Scientist: The target is a PqqD family protein from Listeria, and the site is a mostly helical surface rich in glutamates. The binder is an antibody Fv with heavy (HC) and light (LC) chains, each numbered sequentially.

Target sequence: MLVSKNPFVKYRAIQGKMFLVYKNRAYCFKETEEFIWSMIDGKNSFEYMVKAIIEKYNIAESVAEEDLHNFLNSLLNANLIKNN

Starting Fv: VH: QVQLQQSDAELVKPGASVKISCKASGYTFNFYSMHWVKQKPEQGLEWIGYIGTSDGEIKYNEKFKGKATLTADKSSSTAYMQLNSLTSEDSAVYFCKMGTILYWGQGTTLTVSS VL: DIVMTQSQKFMSTSLGNRVSVTCKASQNINNNLAWFQQKPGQSPKTLIYSANRRRSGVPDRFTGSGSGTDFTLTINNVQSEDLAEYFCQQDKSYPYTFGGGTKLEIK

Computed backbone of the complex, before any changes:
Amino acid sequence: MLVSKNPFVKYRAIQGKMFLVYKNRAYCFKETEEFIWSMIDGKNSFEYMVKAIIEKYNIAESVAEEDLHNFLNSLLNANLIKNN
Amino acid sequence: QVQLQQSDAELVKPGASVKISCKASGYTFNFYSMHWVKQKPEQGLEWIGYIGTSDGEIKYNEKFKGKATLTADKSSSTAYMQLNSLTSEDSAVYFCKMGTILYWGQGTTLTVSS
Amino acid sequence: DIVMTQSQKFMSTSLGNRVSVTCKASQNINNNLAWFQQKPGQSPKTLIYSANRRRSGVPDRFTGSGSGTDFTLTINNVQSEDLAEYFCQQDKSYPYTFGGGTKLEIK
């Protein structure tokens, strides 16, 4: 099973910053989180995303694993992404 | 909420083979690199190897080459470890572990008894 | 192979005390060190990765320190549920070797 973006998430500019908006909550992503968000397409595996993070940021696999794992869980808990 | 569910304990005779399974289940977890670890009470933990679940890359601890064979089935999110030519030295608890640090299975006890 | 040494096999302490579990690598492993906790009858659980990063959900009384060859897991304000065996593991190069373990007893 792969993760995909919730199609009901909307994008808003608030005070010149881009936010993701879902059910009256707004989320502002850091650069790293935007990079991960861009890879969530229902096709990219967790392993693919870990390798992409390692390559882009030159960090240890354990760090990339934990960071990606925690971020995806937070997105699932907020219903910003869904299981396919 | 990822869980790694391993197959049941095994009691086998010397010379036999066993195949231990490790099934990943949970939220949306794509099947990720699976590591295997041997634990004996007096001798601690030994890393056996891993299998990459997207690219099929396999690495073995040289100590376990020929003893262990790692495979995976992406469609069932299940990794397997086969242990061959069993002796009493193979009696241990065997764990699967997803990634370098993410999750551990509950362990499978193997008893090799003459 | 990189040998990981935990020089103390057993440690005893009292509730509320501070203890330090040490782990020494036979060669430089930078920060490629994880700490695992294994309670009696249970599978291991990851506490610390990359030498000093606490995994999400691990109490902040667990801290990791060190780099290169000498590493320490410090447990502050020891609780009764900390009764466990503690293992280090290096993930710098294959095979990913473990320390021999340190069993913590709480009196």

How do they meet?

Colleague: Every binding verdict here, like every structure, comes from prediction rather than measurement. HC CDR1 lies against target Phe46 and its neighbours, HC CDR2 hydrogen-bonds to target Glu47, and HC CDR3 to target Glu65. LC Arg55 forms a salt bridge with target Glu66. Each mutant is built on the best design so far, the incumbent, and compared with it.

Scientist: What does HC threonine 100 to glutamate do?

Colleague: Predicted binding is greatly reduced. HC Thr100 rests against target Glu61 and hydrogen-bonds to Glu65, whereas the mutant has no reliable placement. A carboxylate between those acids probably repels both.

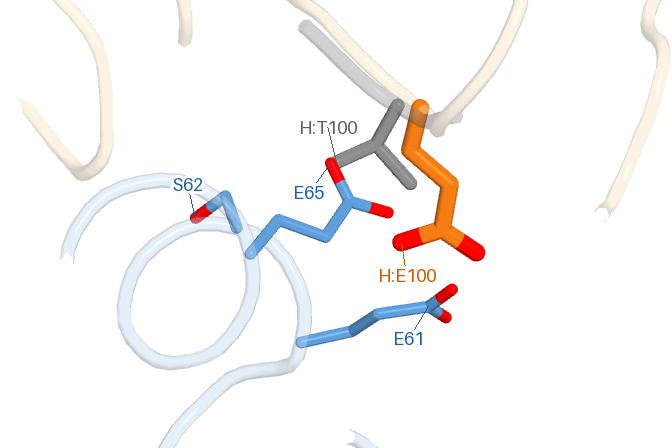
HC threonine 100 to glutamate, overlaid on the earlier pose, with the old side chain gray, the new orange, and target Glu61, Ser62 and Glu65 blue. Throughout, dashed lines are the polar contacts of just the one model drawn; some don't hold up in repeat predictions, and the text doesn't count them.

Scientist: And HC phenylalanine 29 to tryptophan?

Colleague: It comes out ahead in the prediction and becomes the incumbent. In CDR1, HC Phe29 touches only target Phe46. Tryptophan also reaches target Val3, His69, Leu72, Asn73 and Leu76, and its backbone hydrogen-bonds to that of Met1. The larger ring plausibly buries more of this largely hydrophobic patch.

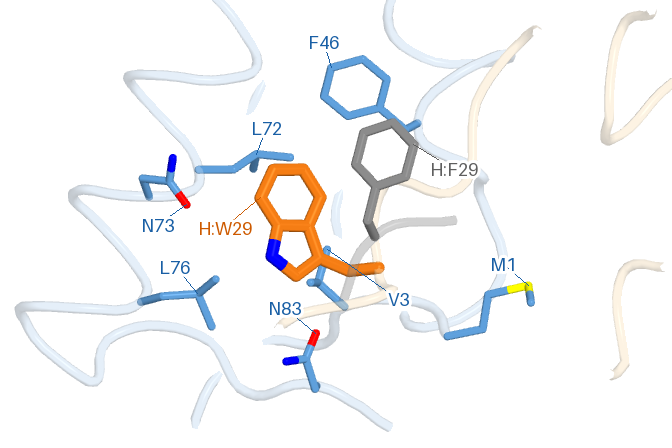
HC phenylalanine 29 to tryptophan, with target Met1, Val3, Phe46 and Leu72.

Scientist: With that tryptophan in place, what about HC threonine 100 to glutamate?

Colleague: The mutant is far less likely to bind, by the model. HC Thr100 still contacts target Glu61 and Glu65, and glutamate again leaves the docking uncertain. Extra packing elsewhere apparently cannot offset the charge clash.

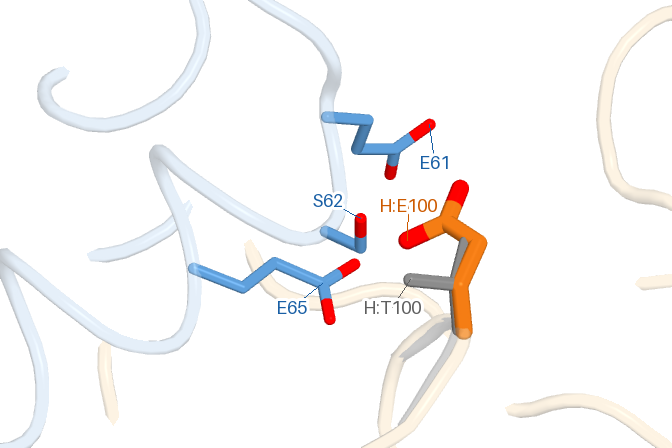
HC threonine 100 to glutamate, overlaid on the earlier pose beside target Glu61 and Glu65.

Scientist: How does HC asparagine 30 to threonine fare?

Colleague: It is predicted to be neutral, so asparagine stays. HC Asn30 only grazes target Met1 and His69, while threonine leans on target Phe46. That added contact seems to count for little.

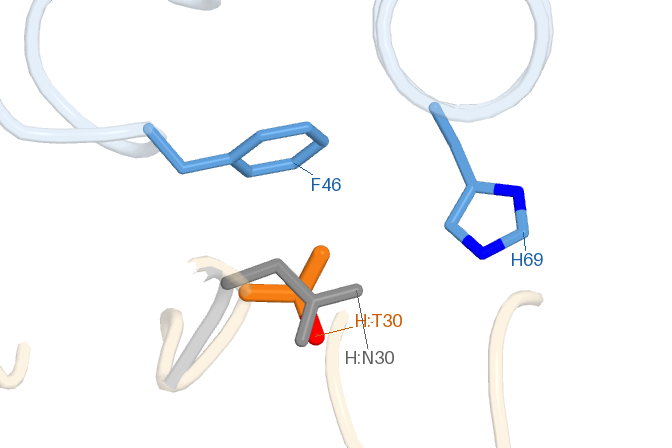
HC asparagine 30 to threonine, with target Phe46 and His69.

Scientist: What about HC isoleucine 101 to leucine?

Colleague: That comes out behind in the prediction. Both CDR3 side chains touch target Ser62 and Glu66, but leucine loses the backbone hydrogen bond to target Glu65. Bonds from HC Ser33 and Asp55 to target Glu47 also disappear. Isoleucine, branching nearer the backbone, may hold the loop in a more suitable shape.

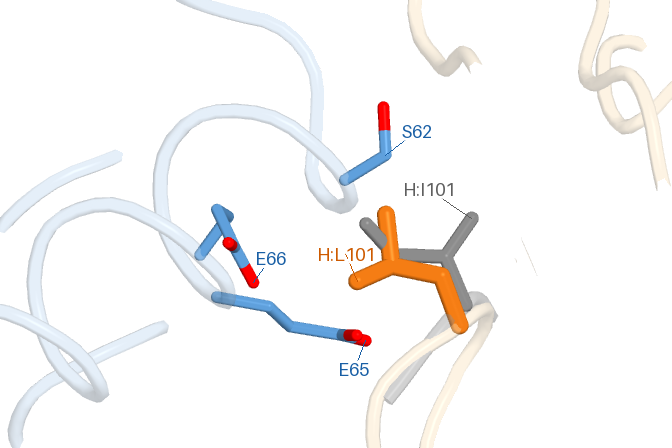
HC isoleucine 101 to leucine, with target Ser62, Glu65 and Glu66.

Scientist: Suppose HC asparagine 30 to leucine, tyrosine 32 to isoleucine and leucine 102 to asparagine come with LC serine 56 to arginine?

Colleague: The set is predicted to be strongly deleterious, and no dependable complex emerges. In the incumbent, HC Tyr32 and Leu102 both press against target Phe46 and Glu65, while the other two positions hardly touch the target. Losing that central packing is a plausible cause, though no mutation is isolated.

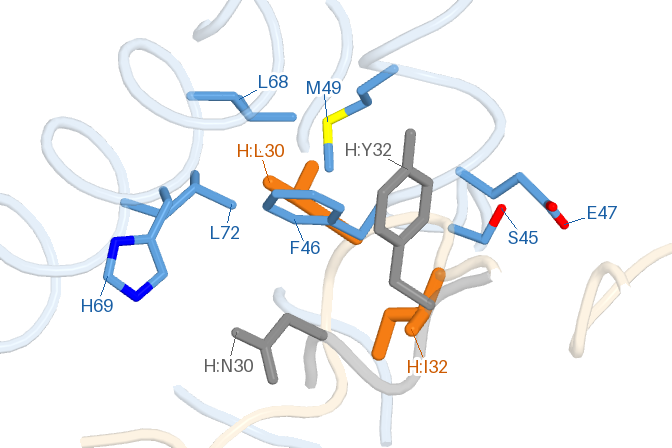
HC tyrosine 32 to isoleucine and asparagine 30 to leucine, overlaid on the earlier pose near target Phe46, Glu47 and His69.

Scientist: And HC tryptophan 29 to leucine, threonine 100 to tryptophan and leucine 102 to aspartate, plus LC arginine 55 to glutamate?

Colleague: This falls far behind in the prediction, with its placement unresolved. One acid replaces HC Leu102 beside target Phe46 and Glu65, and another replaces the salt-bridge partner of target Glu66. Repulsion could explain it, as could crowding at HC position 100.

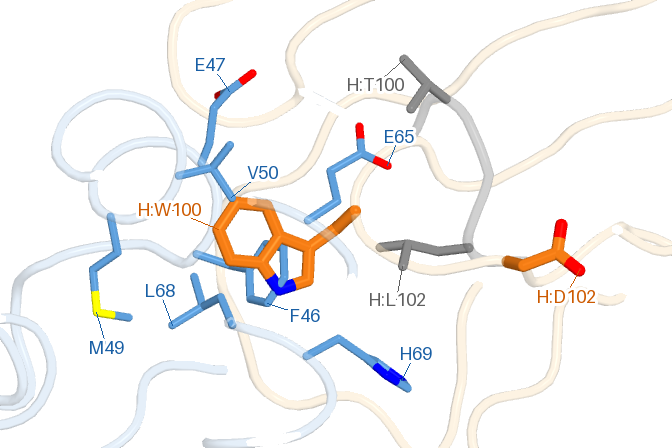
HC threonine 100 to tryptophan and leucine 102 to aspartate, overlaid on the earlier pose near target Phe46, Glu65 and His69.

Scientist: What happens with HC serine 54 to aspartate?

Colleague: Predicted binding is sharply reduced. HC Ser54 hydrogen-bonds to target Ser45 and Glu47; the aspartate keeps no lasting contact, and the binder shifts. With HC Asp55 next door, another acid may make CDR2 too negative to face target Glu47.

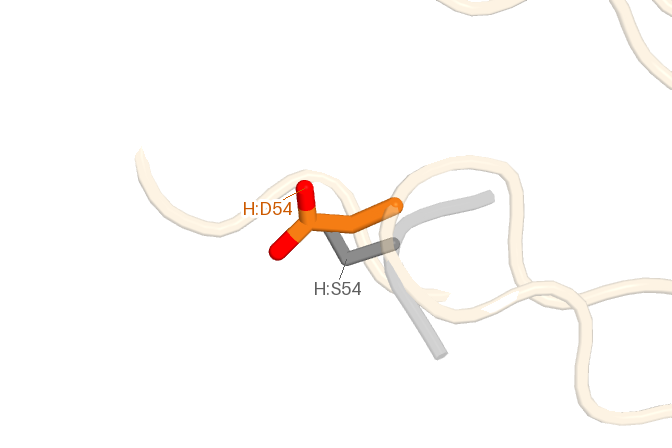
HC serine 54 to aspartate, with the old binder overlaid on the new pose and no target residue drawn.

Scientist: What about HC tryptophan 29 to leucine, serine 54 to aspartate, aspartate 55 to serine and threonine 100 to asparagine?

Colleague: This mutant is more likely to bind, by the model, and all four mutations pass into the incumbent. HC Asp54 now hydrogen-bonds to target Ser45. HC Ser55 gives up a salt bridge to target Lys51, but replaces a like-charge encounter with target Glu47 by a side-chain hydrogen bond. HC Leu29 covers less than tryptophan, keeping target Phe46 and His69, and HC Asn100 keeps the backbone bond to target Glu65. Perhaps CDR2 tolerates moving its acid better than adding one, but no single mutation can take the credit.

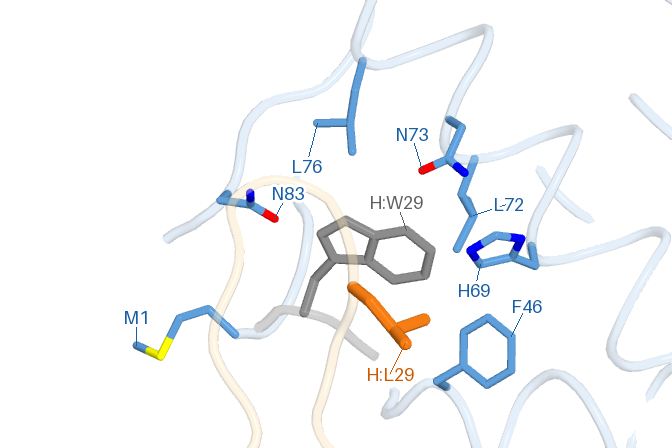
HC tryptophan 29 to leucine, with target Phe46, His69, Leu72 and Leu76.

Scientist: How does HC tyrosine 32 to valine compare?

Colleague: It is predicted to be deleterious. HC Tyr32 spans target Phe46, Glu47, Val50 and Glu65 and hydrogen-bonds to Glu61. Valine reaches only Phe46 and appears too short for the space. A new salt bridge between HC Glu57 and target Lys51 does not make up the difference.

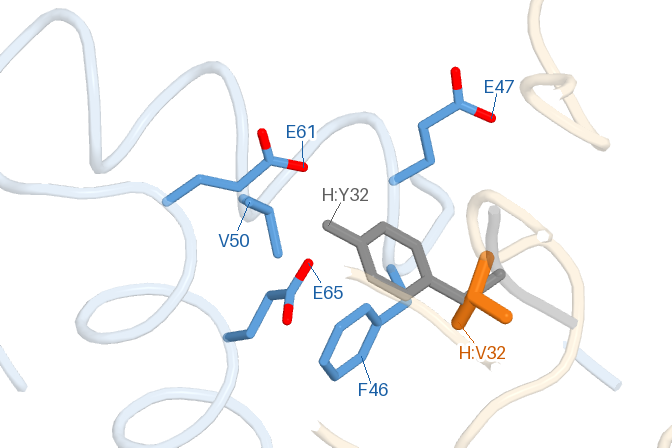
HC tyrosine 32 to valine, with target Phe46, Val50, Glu61 and Glu65.

Scientist: And HC asparagine 30 to serine, tyrosine 32 to arginine, serine 33 to asparagine and serine 55 to histidine?

Colleague: Together they greatly reduce predicted binding and leave no trustworthy arrangement. HC Asn30 and Tyr32 normally lie against target Phe46, and HC Ser55 bonds to target Glu47. Arginine complements the site's charge, but in this combination that seemingly cannot replace the fit of the original residues.

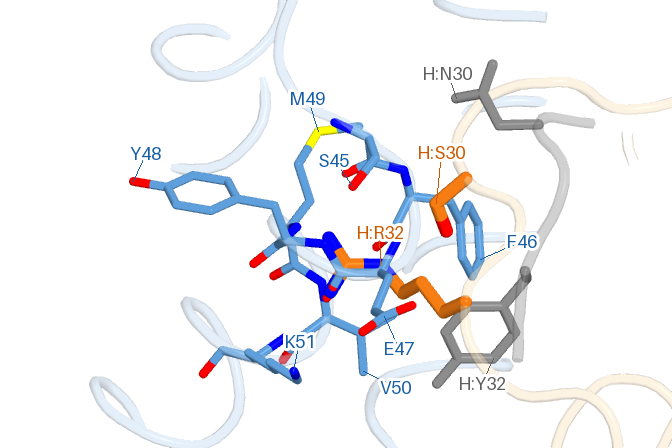
HC tyrosine 32 to arginine and asparagine 30 to serine, overlaid on the earlier pose near target Phe46, Glu47 and Val50.

Scientist: What of HC tyrosine 32 to phenylalanine and isoleucine 101 to threonine, with LC arginine 55 to tyrosine and aspartate 91 to threonine?

Colleague: By the model, it is much less likely to bind, and its docking is unclear. It removes the HC Tyr32 hydroxyl facing target Glu61, shrinks HC Ile101 beside target Ser62, and takes away the LC charge paired with target Glu66. Any of these might matter.

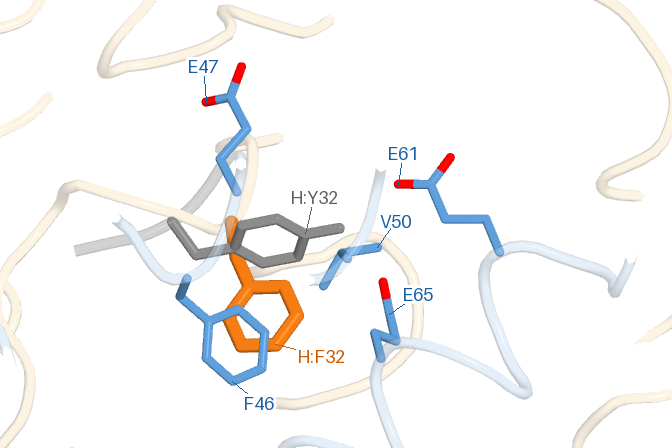
HC tyrosine 32 to phenylalanine, overlaid on the earlier pose near target Phe46, Glu61 and Glu65.

Scientist: What does HC glutamate 57 to proline do?

Colleague: Predicted binding is reduced. HC Glu57 only brushes target Lys51, and proline makes no persistent contact. However, HC Ser55 loses its hydrogen bonds to target Glu47, and HC Asp54 its packing against target Ser45. Proline's rigid backbone probably distorts the neighbouring part of CDR2.

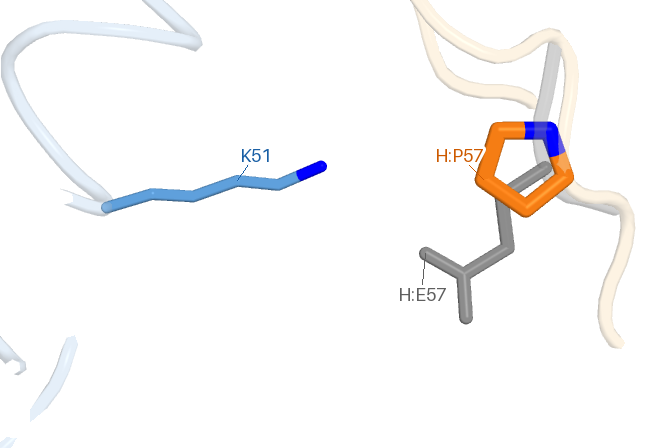
HC glutamate 57 to proline, with target Lys51.

Scientist: And HC glycine 52 to aspartate?

Colleague: It comes out far behind in the prediction, without a convincing placement. HC Gly52 sits just at the edge of target Glu47. Aspartate adds bulk and negative charge there, and either could unsettle CDR2.

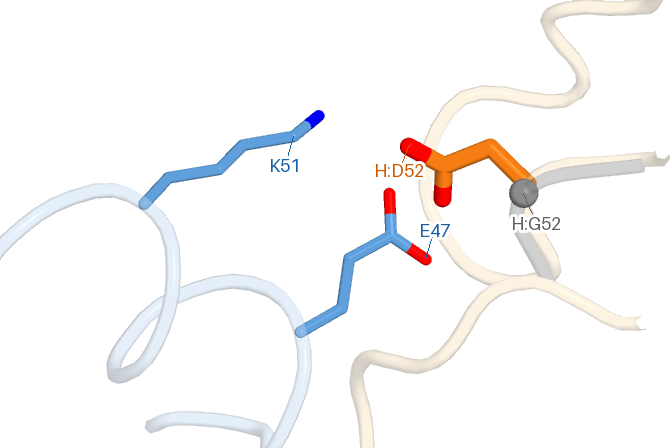
HC glycine 52 to aspartate, overlaid on the earlier pose near target Glu47 and Lys51.

Scientist: How about HC tyrosine 32 to lysine, aspartate 54 to tyrosine and asparagine 100 to tyrosine, with LC tyrosine 49 to histidine?

Colleague: The combination is predicted to be highly deleterious, and the new contacts cannot be assigned. It removes the HC Tyr32 ring, puts large rings where small residues meet target Glu47 and Glu61, and alters LC framework packing against target Ser62, Val63 and Glu66. Poor shape matching is a reasonable guess.

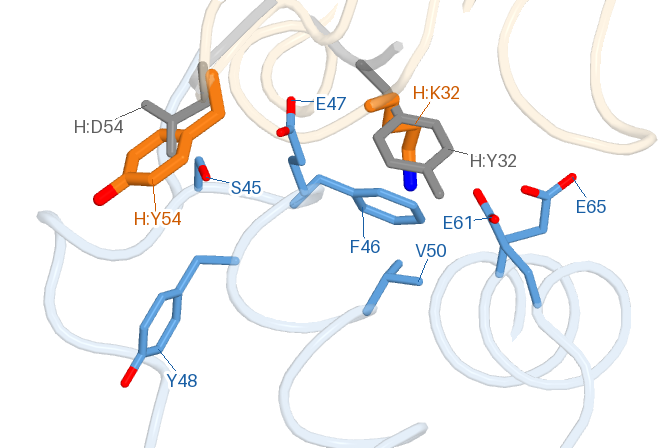
HC tyrosine 32 to lysine and aspartate 54 to tyrosine, overlaid on the earlier pose near target Ser45, Glu47 and Glu61.

Scientist: What comes of HC tyrosine 27 to glutamine, threonine 28 to leucine and serine 55 to asparagine, with LC serine 50 to leucine?

Colleague: Predicted binding drops steeply, and the complex is poorly defined. Leucine cannot reproduce the side-chain hydrogen bond from HC Thr28 to target Asn73, and replacing HC Ser55 may disturb its bonds to target Glu47. The individual effects remain unknown.

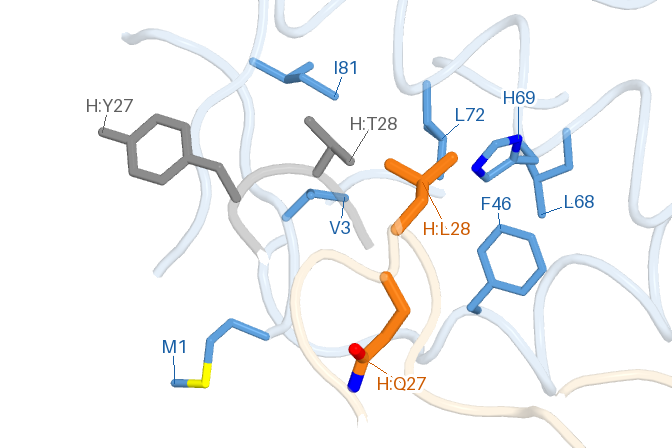
HC threonine 28 to leucine and tyrosine 27 to glutamine, overlaid on the earlier pose near target Met1, Phe46 and Leu72.

Scientist: And HC tyrosine 32 to glutamate?

Colleague: That mutant is less likely to bind, by the model. Glutamate still touches target Phe46 and Glu65, but loses tyrosine's hydrogen bond to Glu61 and brings negative charge near both acids. HC Ile101 also loses packing against target Glu65 and Glu66. Since valine falls behind too, the missing tyrosine may matter as much as the repulsion.

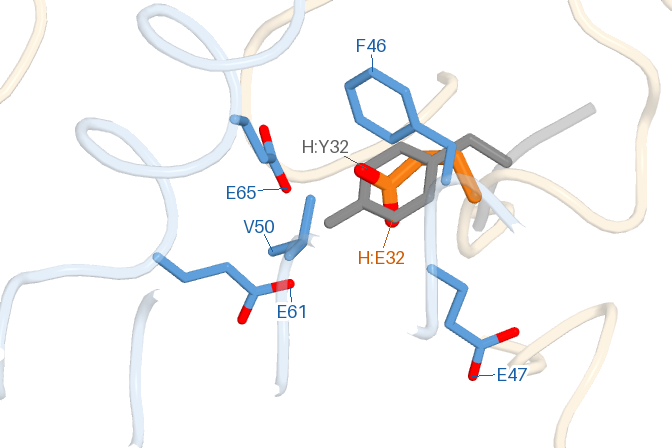
HC tyrosine 32 to glutamate, with target Phe46, Glu61 and Glu65.

Scientist: Which design is best overall?

Colleague: The incumbent that differs from the start by HC phenylalanine 29 to leucine, serine 54 to aspartate, aspartate 55 to serine and threonine 100 to asparagine. It comes out far ahead of the start in the prediction, with moderate confidence in its modelled interface.

Its sequence: VH: QVQLQQSDAELVKPGASVKISCKASGYTLNFYSMHWVKQKPEQGLEWIGYIGTDSGEIKYNEKFKGKATLTADKSSSTAYMQLNSLTSEDSAVYFCKMGNILYWGQGTTLTVSS VL: DIVMTQSQKFMSTSLGNRVSVTCKASQNINNNLAWFQQKPGQSPKTLIYSANRRRSGVPDRFTGSGSGTDFTLTINNVQSEDLAEYFCQQDKSYPYTFGGGTKLEIK

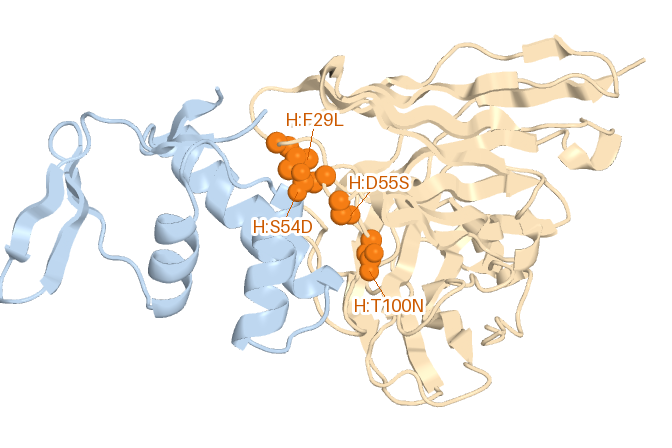
The whole final complex, with the target pale blue, the binder pale orange and side chains that differ from the start as orange spheres.

Scientist: So what does this target want from a binder?

Colleague: The predictions favor hydrophobic cover for target Phe46 and His69, supplied by leucine or tryptophan at HC position 29 and by HC Leu102. They favor tyrosine at HC position 32, reaching from target Phe46 to Glu61. Near target Glu65, they prefer a small, neutral polar residue at HC position 100, followed by isoleucine. Around target Glu47, they favor a compact hydrogen-bonding loop with HC Gly52 and an acid at position 54 or 55, but not both. The best design also keeps LC Tyr49 and Arg55 against target Glu66, though neither is varied alone. The predictions argue against acids at HC positions 32, 52 and 100, proline at HC position 57, and combinations that strip away central packing.